# Fitting an antibody to an SMI1/KNR4 protein

A glutamate sits on a loop of our target, a bacterial SMI1/KNR4 family protein, right where the starting antibody's heavy and light chains meet it. What should surround that charge, and what suits the surface nearby?

Target sequence: MRNLIQELNDLKSADTLSSDEELNSPQLFPPLSESQVKEAEHELGFQLTDTLRRIFTGVANGGFGPQYGLLGLKGGMRNEDGKDVVGQYLSYRQPDPDDEFWQWPEALLPLGQLGCAMYLCVDCSTPQGPVTWFEPNSRSDIDTPWDDAFIPFADSTEEWLFSWIDGDDLFDRHVNDG

Starting antibody: VH: EVQLVESGGGLIQPGGSLRLSCVVSGFKRSPFMLSWIRQAPGKGLEWVSVIIGDSYKYYADSVKGRFTISRDSSQNTLYLQMNSLRAEDTAVYYCARLNREKDAWGQGTLVTVSS VL: DIQMTQSPSPLSASVGDRVTITCQASQDIRKHLNWYQQKPGKAPKLLIHDATTLQAGVPSRFSGSGSGTDFTFTISSLQPEDIATYYCQQDYLIPLTFGGGTKVEIK

Modelled complex:
Amino acid sequence: MRNLIQELNDLKSADTLSSDEELNSPQLFPPLSESQVKEAEHELGFQLTDTLRRIFTGVANGGFGPQYGLLGLKGGMRNEDGKDVVGQYLSYRQPDPDDEFWQWPEALLPLGQLGCAMYLCVDCSTPQGPVTWFEPNSRSDIDTPWDDAFIPFADSTEEWLFSWIDGDDLFDRHVNDG
Amino acid sequence: EVQLVESGGGLIQPGGSLRLSCVVSGFKRSPFMLSWIRQAPGKGLEWVSVIIGDSYKYYADSVKGRFTISRDSSQNTLYLQMNSLRAEDTAVYYCARLNREKDAWGQGTLVTVSS
Amino acid sequence: DIQMTQSPSPLSASVGDRVTITCQASQDIRKHLNWYQQKPGKAPKLLIHDATTLQAGVPSRFSGSGSGTDFTFTISSLQPEDIATYYCQQDYLIPLTFGGGTKVEIK
């Protein structure tokens, strides 16, 4: 049985844990205490999955992973708009006065930065944390629901991150009939 | 260091077909997104197409239905199949990895569509 | 599609002048705005990403500002080697549209 946290820490110890887009960034962000994670969960209004909690407390507060890497909780990796993952989630949860169909799913955490307003998101309402690709360009029309922008990507957070560790081309897999 | 090298440009008659290639090297993993951008003589830059992975493909309205982007990850090569070419498709075609800190462009390849 | 409106075009200035180019997006693109420099016969070169962040090796006389829909690119003291065409480009949503370009010439 593979241990995701151990494999991530093995990469960290070997100084090879980074994002795919080898940015001129400082080193990884320090792991958090349990109380810091609980503070973030209070702000989010839901609990992180056990896998994500163990990543944030045992590995790093973002800064590694596919593409531009995972966002962190407070004090960790932030996106181009200066938001950590809590800020980005809460921002998406706000109604858009110019788009009546905008409704970000509850407990869907926009964690992995892909660029072009795209995220790999973890569904924290399910213990295994299934991963959904938010791809806003897949929306059919400006006056339609956003359902098409949420593309199933991986059955669990561990499957996703193990595939990344293994060097798989994450987007080279088939999509459900495209 | 990522490098991109285009090839396949040339002179073609209207209605003809041409396939451009772009060999990409110097990366640890296949680039997430690869794009084609063109520039007509004396004109500005026009985004043409992007591929995400090898399955998600997007096109400018001006080329939809005529151009097909694809990639062969085993050869690290990006393609643009151009069918039903028109005079207004005359341009230098660049392949690019549009990326925040590691932005990279090829040298461009000229496509001329003329009788 | 997000339209990018760039001005002025063209622009003439003297060495040492402060040069300002503006770019307006047709909708809110937050900070997802890039500035490119293109010299004749060459591929475009990225100078600034995310509206304000200079690429490594880009001289400090270049700067960018703005967010939302209105963006500004500035050369604080124009140098002879800055003769080029400058493009803004948004990467907030696909298609990744460019502004029309501003050709900067020295008087």

Every structure and outcome here comes from prediction, with no binding measured. Each trial edits the incumbent, the best design so far. Numbering is sequential along each chain; antibody residues are marked heavy or light, and the rest belong to the target.

## 1. Can proline replace light Ile94?

The edits are heavy S30L + light D91S + light I94P. Heavy Ser30 grazes Asp169, light Asp91 grazes Cys116, and light Ile94 hydrogen-bonds to Asn137 through its backbone.

The predicted effect is strongly negative, and no reliable pose emerges. Proline lacks a backbone NH, which could matter beside Asn137.

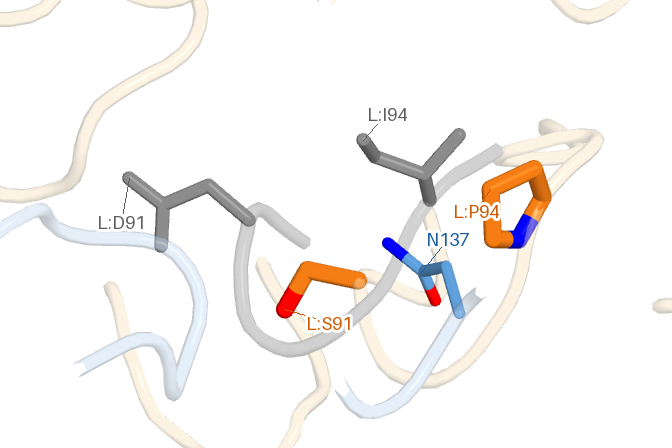
Light I94P + D91S near Asn137, with old side chains gray, new ones orange and target residues blue. Throughout, dashed lines are the polar contacts of just the one model drawn; the text counts only contacts that most of the models share.

## 2. What do the heavy CDR3 charges contribute?

Take heavy D54S + R100G + E101G + K102L. Heavy Asp54 abuts Asp172, heavy Glu101 bonds to Asn24's backbone, and heavy Arg100 and Lys102 form salt bridges with Glu80 and Glu22.

This is a far poorer predicted binder, with no dependable pose. Lost charge pairs and a floppier loop are plausible causes.

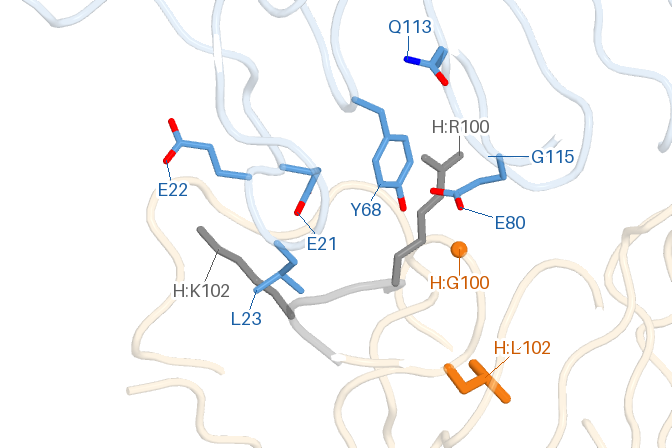
Heavy R100G + K102L near Glu22, Tyr68 and Glu80.

## 3. Acid or amide opposite the target's acids?

Next comes heavy D54N + heavy K102L + light D50N. Heavy Asp54 and light Asp50 face like charges, Asp172 and Glu80, while heavy Lys102 pairs with Glu22.

The design is predicted to bind more tightly and becomes the incumbent. The pose shifts: light Asn50 bonds to Glu80's backbone, heavy Asn54 skims Asp172, and heavy Leu102 has no steady partner. Reduced repulsion may outweigh the lost salt bridge.

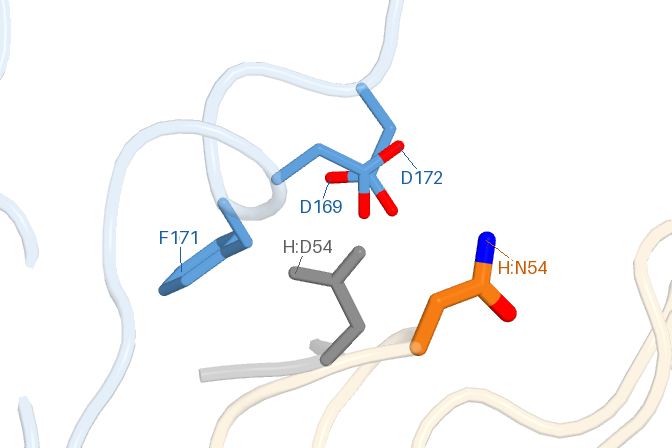
Heavy D54N beside Asp169, Phe171 and Asp172.

## 4. How do different rings fit?

In heavy R29F + I52V + Y58W + E101P, heavy Arg29 starts paired with Asp20, heavy Ile52 against Met118, heavy Tyr58 bonded to Glu135, and heavy Glu101 near Glu80.

Predicted binding is much weaker. Heavy Trp58 reaches Trp133, but heavy Phe29 loses Asp20, and the shifted pose pulls heavy Phe32 off Leu114 and Phe171. Those losses probably dominate.

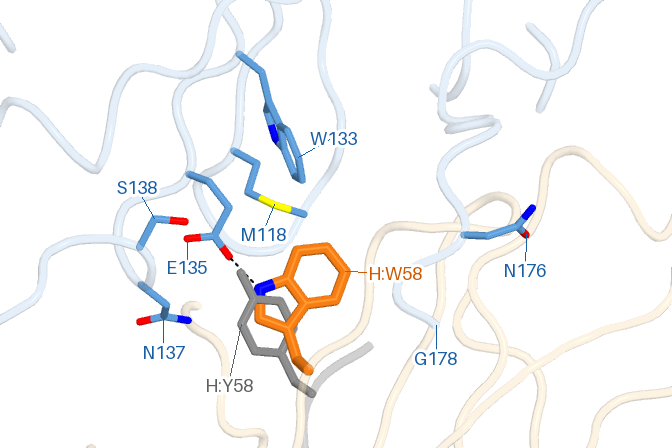
Heavy Y58W near Trp133, Glu135 and Asn137.

## 5. How does heavy CDR2 respond to aspartates?

The edits are heavy P31L + N54D + S55D + Y58Q. Heavy Pro31 has no regular partner, heavy Asn54 and Ser55 brush Asp172, and heavy Tyr58 bonds to Glu135.

The effect is predicted to be strongly negative, leaving the pose uncertain. The new acids may repel Asp169 and Asp172.

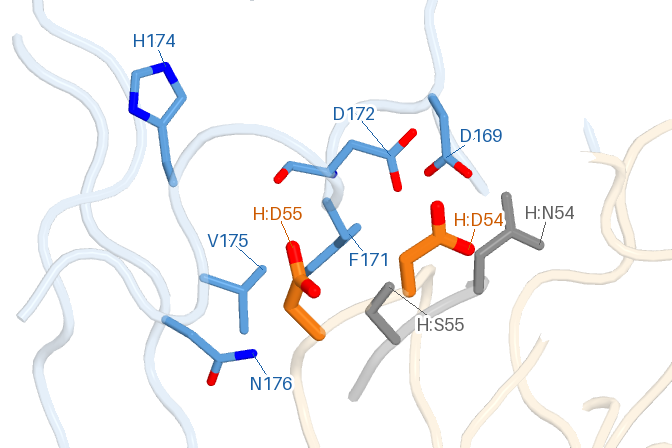
Heavy S55D + N54D near Asp169, Asp172 and Val175.

## 6. Do these leucines matter?

Consider heavy L98V + light L93K + light L96I. Heavy Leu98 and light Leu96 skim Cys116, and light Leu93 rests on Pro136.

The result is a much poorer predicted binder. Light Lys93 leaves Pro136, and light Tyr92 slips off Ala117. Lost nonpolar packing may contribute, though these modest changes hardly explain the drop's size.

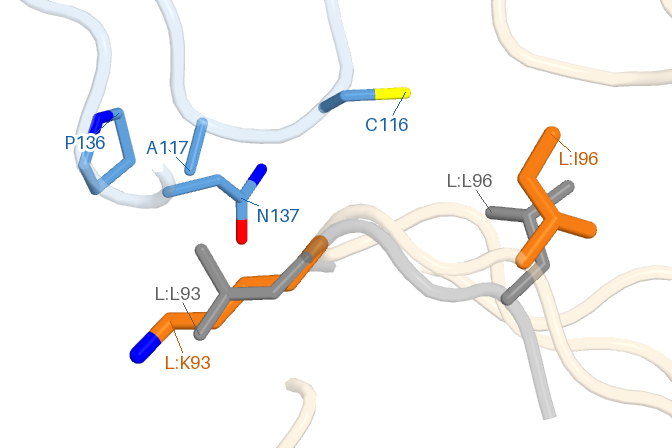
Light L93K + L96I near Cys116, Ala117 and Pro136.

## 7. What belongs against Met118?

Heavy R29H + M33Y + I52N alters heavy Arg29, the partner of Asp20, and heavy Met33 and Ile52, both lying against Met118.

This version is predicted to bind far more weakly, without a trustworthy pose. A rigid ring and a polar amide may suit the greasy methionine poorly.

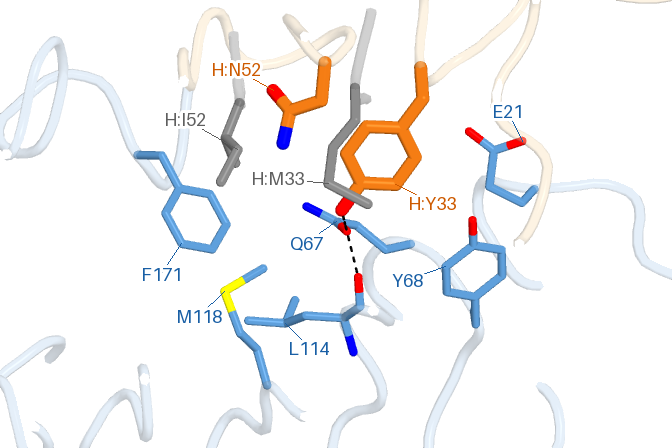
Heavy M33Y + I52N near Leu114, Met118 and Phe171.

## 8. Can lysine stand in for arginine?

Now try heavy Y58L + heavy R100K + light N50D. Heavy Tyr58 bonds to Glu135, heavy Arg100 to Glu80 and Gln113, and light Asn50 to Glu80's backbone.

The predicted effect is positive, so all three edits carry forward. Heavy Leu58 lies against Asn137, and heavy Lys100 against Leu23, Tyr68 and Glu80. Heavy Tyr56 gains a hydrogen bond to Glu135 and packing with Ile151, perhaps offsetting renewed repulsion between light Asp50 and Glu80.

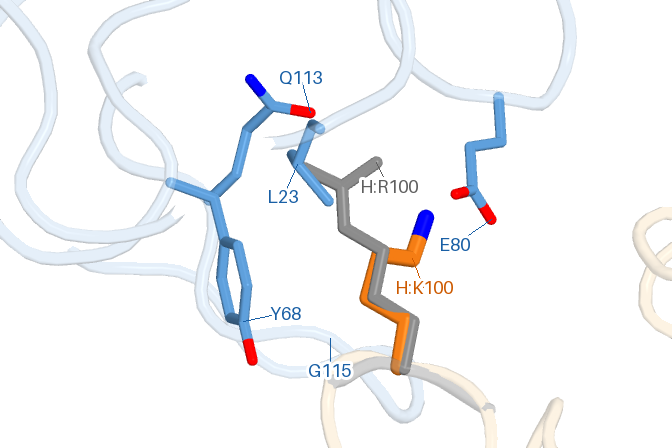
Heavy R100K near Leu23, Tyr68 and Glu80.

## 9. Is there room for aromatics?

The set is heavy M33Y + heavy K100H + light L93W. Heavy Met33 brushes Met118, heavy Lys100 lies along Tyr68 and Glu80, and light Leu93 meets Pro136.

Predicted binding weakens sharply, and no clear pose forms. The rings may crowd the interface, and histidine is shorter than lysine and usually uncharged.

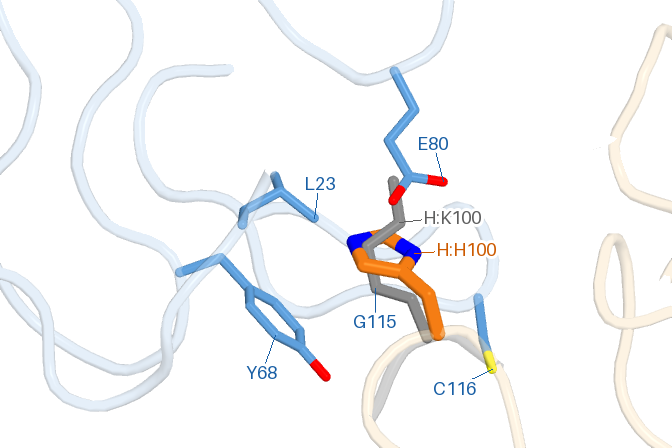
Heavy K100H near Tyr68 and Glu80.

## 10. What does reversing a charge do?

With heavy G53S + L58I + K100E, heavy Gly53 starts near Asp169, heavy Leu58 on Asn137, and heavy Lys100 against Glu80.

It is a far poorer predicted binder. Heavy Ser53 gains Phe171, but heavy Glu100 puts negative charge beside Glu80, and heavy Tyr56 loses Ile151 and His174. Repulsion is a likely contributor.

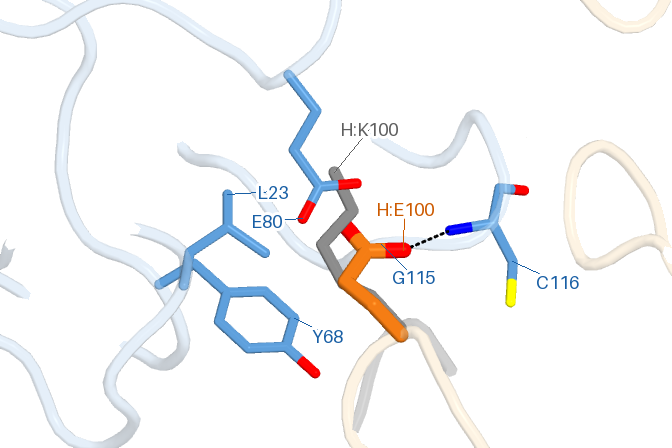
Heavy K100E near Tyr68 and Glu80.

## 11. Can an amide replace heavy Phe32?

Here we have heavy F32N + heavy S55L + light I94V. Heavy Phe32 nestles against Gln67, Leu114 and Phe171, heavy Ser55 touches Val175, and light Ile94 meets Cys116 and Asn137.

The predicted effect is heavily negative, with the pose unresolved. Asparagine probably cannot cover the nonpolar patch as the ring does.

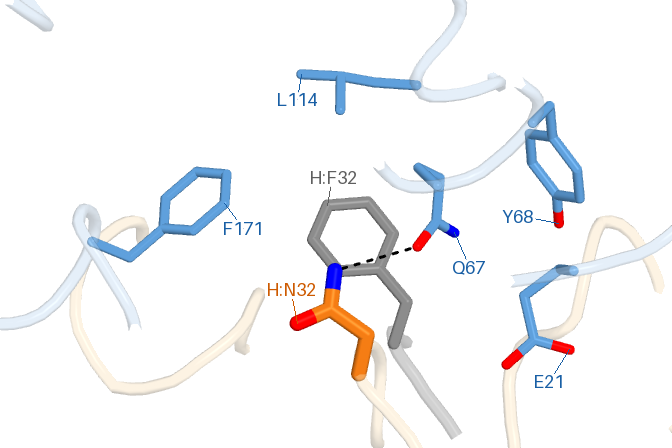
Heavy F32N near Gln67, Leu114 and Phe171.

## 12. What do extra arginines change?

The edits are heavy S30R + N99V + K100R + E101G. Heavy Ser30 has no steady partner, heavy Asn99 bonds to Tyr68, and heavy Lys100 and Glu101 neighbor Glu80.

The design is predicted to bind more weakly. Heavy Arg30 forms salt bridges with Asp169 and Asp172, and heavy Arg100 with Glu80, while light His32 loses packing on Asp81. The contacts leave the decline largely unexplained.

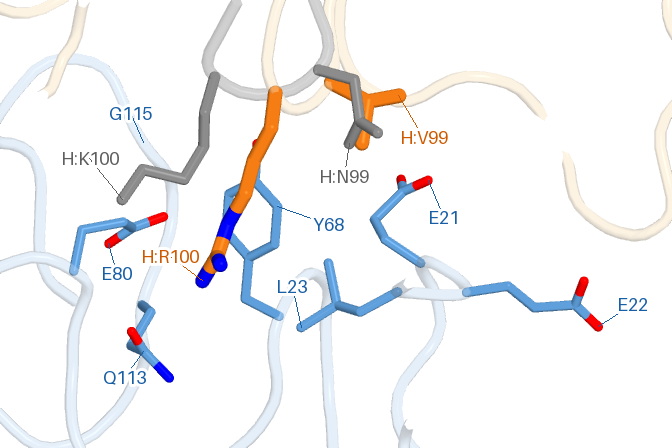
Heavy K100R + N99V near Glu21, Tyr68 and Glu80.

## 13. What suits Glu80 and Asp81?

Take heavy K100R + heavy E101D + light R30T + light D50N. Heavy Lys100, heavy Glu101 and light Asp50 surround Glu80; light Arg30 touches Asp81 but nears the positive Lys83.

This is a better predicted binder and the new incumbent. Heavy Arg100 bonds to Glu80 and Gln113, light Asn50 and His49 to Glu80, and light Thr30 to Asp81. Heavy Asp101 has no lasting contact. Trading like-charge pairs for hydrogen bonds plausibly helps, though no edit is tested alone.

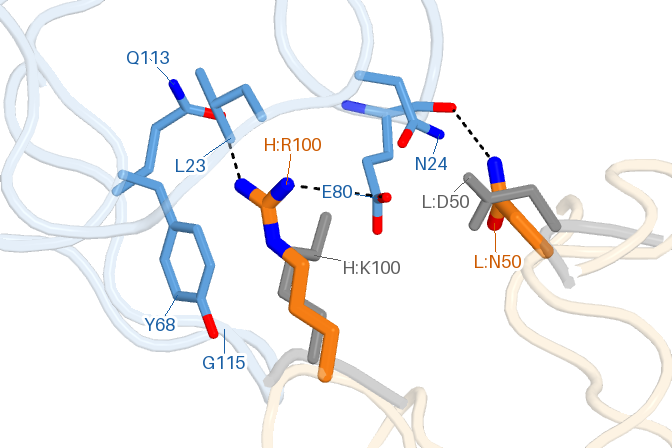
Heavy K100R + light D50N near Tyr68, Glu80 and Gln113.

## 14. Can the tyrosines move?

Next is heavy Y56R + light H32Y + light N50Y + light Y92T. Heavy Tyr56 lies against Trp133, Ile151 and His174, light His32 and Asn50 bond to Asp81 and Glu80, and light Tyr92 skims Ala117.

Much weaker binding is predicted, with no credible pose. Arginine may fill the ring's niche badly, and the new tyrosines may crowd the acidic loop.

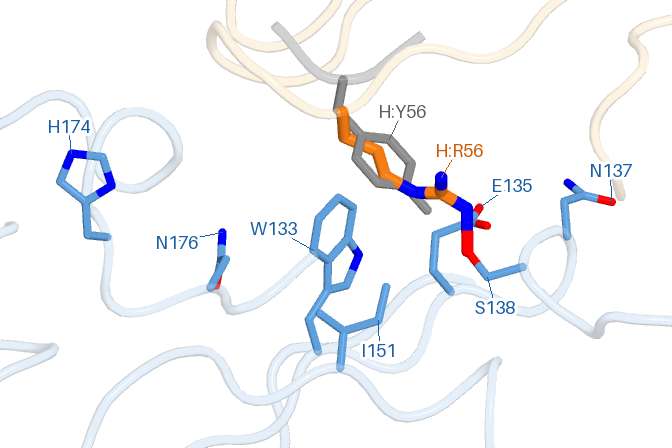
Heavy Y56R near Trp133, Glu135 and Ile151.

## 15. Can polar groups replace nonpolar packing?

Heavy F32D + heavy S55N + light I94D changes heavy Phe32 on Leu114 and Phe171, heavy Ser55 on Val175, and light Ile94 on Cys116 and Asn137.

The predicted effect is strongly negative. Heavy Asn55 and light Asp94 add hydrogen bonds, but light Asp94 nears Glu135, and heavy Asp32 loses Leu114 and approaches Asp169. Repulsion and lost packing probably outweigh the gains.

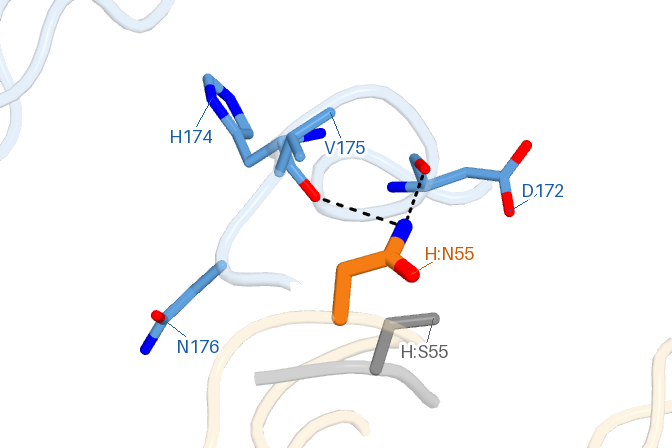
Heavy S55N near Asp172, Val175 and Asn176.

## 16. How interchangeable are similar side chains?

The edits are heavy L58T + heavy Y59F + heavy R100K + light L93M. Heavy Leu58 grazes Glu135, heavy Tyr59 touches Gly178, heavy Arg100 bonds to Glu80 and Gln113, and light Leu93 rests on Pro136.

This is a much poorer predicted binder. Heavy Lys100 keeps the salt bridge but loses Gln113, and hydrogen bonds from heavy Tyr56 to Glu135 and light Asn50 to Glu80 disappear. These losses may add up; lysine itself appeared in trial 8's gain.

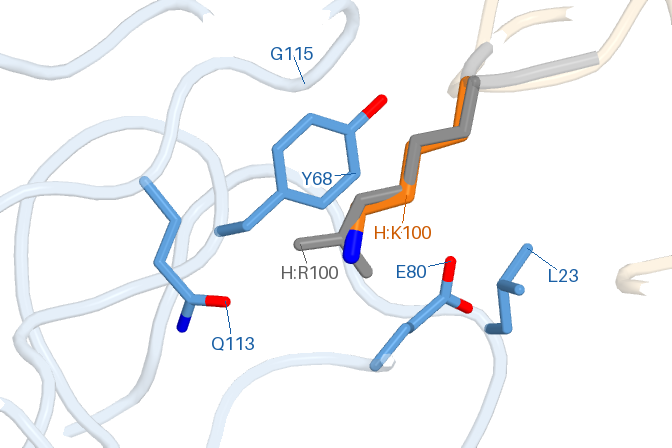
Heavy R100K near Tyr68, Glu80 and Gln113.

## What does this target want?

The best design comes from trial 13. It carries heavy D54N + Y58L + E101D + K102L and light R30T + D50N, has a confidently modelled interface, and is predicted to bind much more tightly than the start.

Final antibody: VH: EVQLVESGGGLIQPGGSLRLSCVVSGFKRSPFMLSWIRQAPGKGLEWVSVIIGNSYKLYADSVKGRFTISRDSSQNTLYLQMNSLRAEDTAVYYCARLNRDLDAWGQGTLVTVSS VL: DIQMTQSPSPLSASVGDRVTITCQASQDITKHLNWYQQKPGKAPKLLIHNATTLQAGVPSRFSGSGSGTDFTFTISSLQPEDIATYYCQQDYLIPLTFGGGTKVEIK

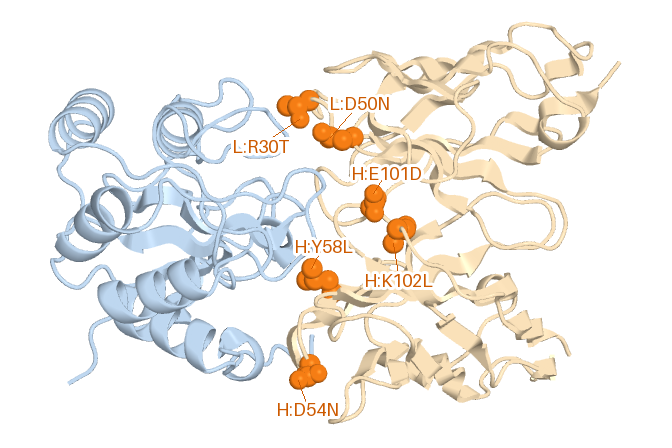
The final complex, with the target pale blue, the antibody pale orange and side chains that differ from the start as orange spheres.

Edits came in groups, so individual preferences remain inferences. The predictions favor a long positive side chain at heavy 100 beside Glu80, arginine at heavy 29 for Asp20, and neutral hydrogen bonders at heavy 54 and light 30, 32 and 50 facing the target's acids.

They also favor keeping the aromatics: heavy Phe32 on Leu114 and Phe171, and heavy Tyr56 by Trp133 and Glu135. Aliphatic side chains suit heavy 33 and 52 against Met118, light 93 against Pro136, and light 94 against Cys116, with its backbone bonded to Asn137.

Avoid stripping that packing, crowding it with new rings, or adding acids near Glu80, Glu135, Asp169 and Asp172, although aspartate at light 50 is tolerated in one improved design. Extra salt bridges alone do not guarantee a better predicted binder.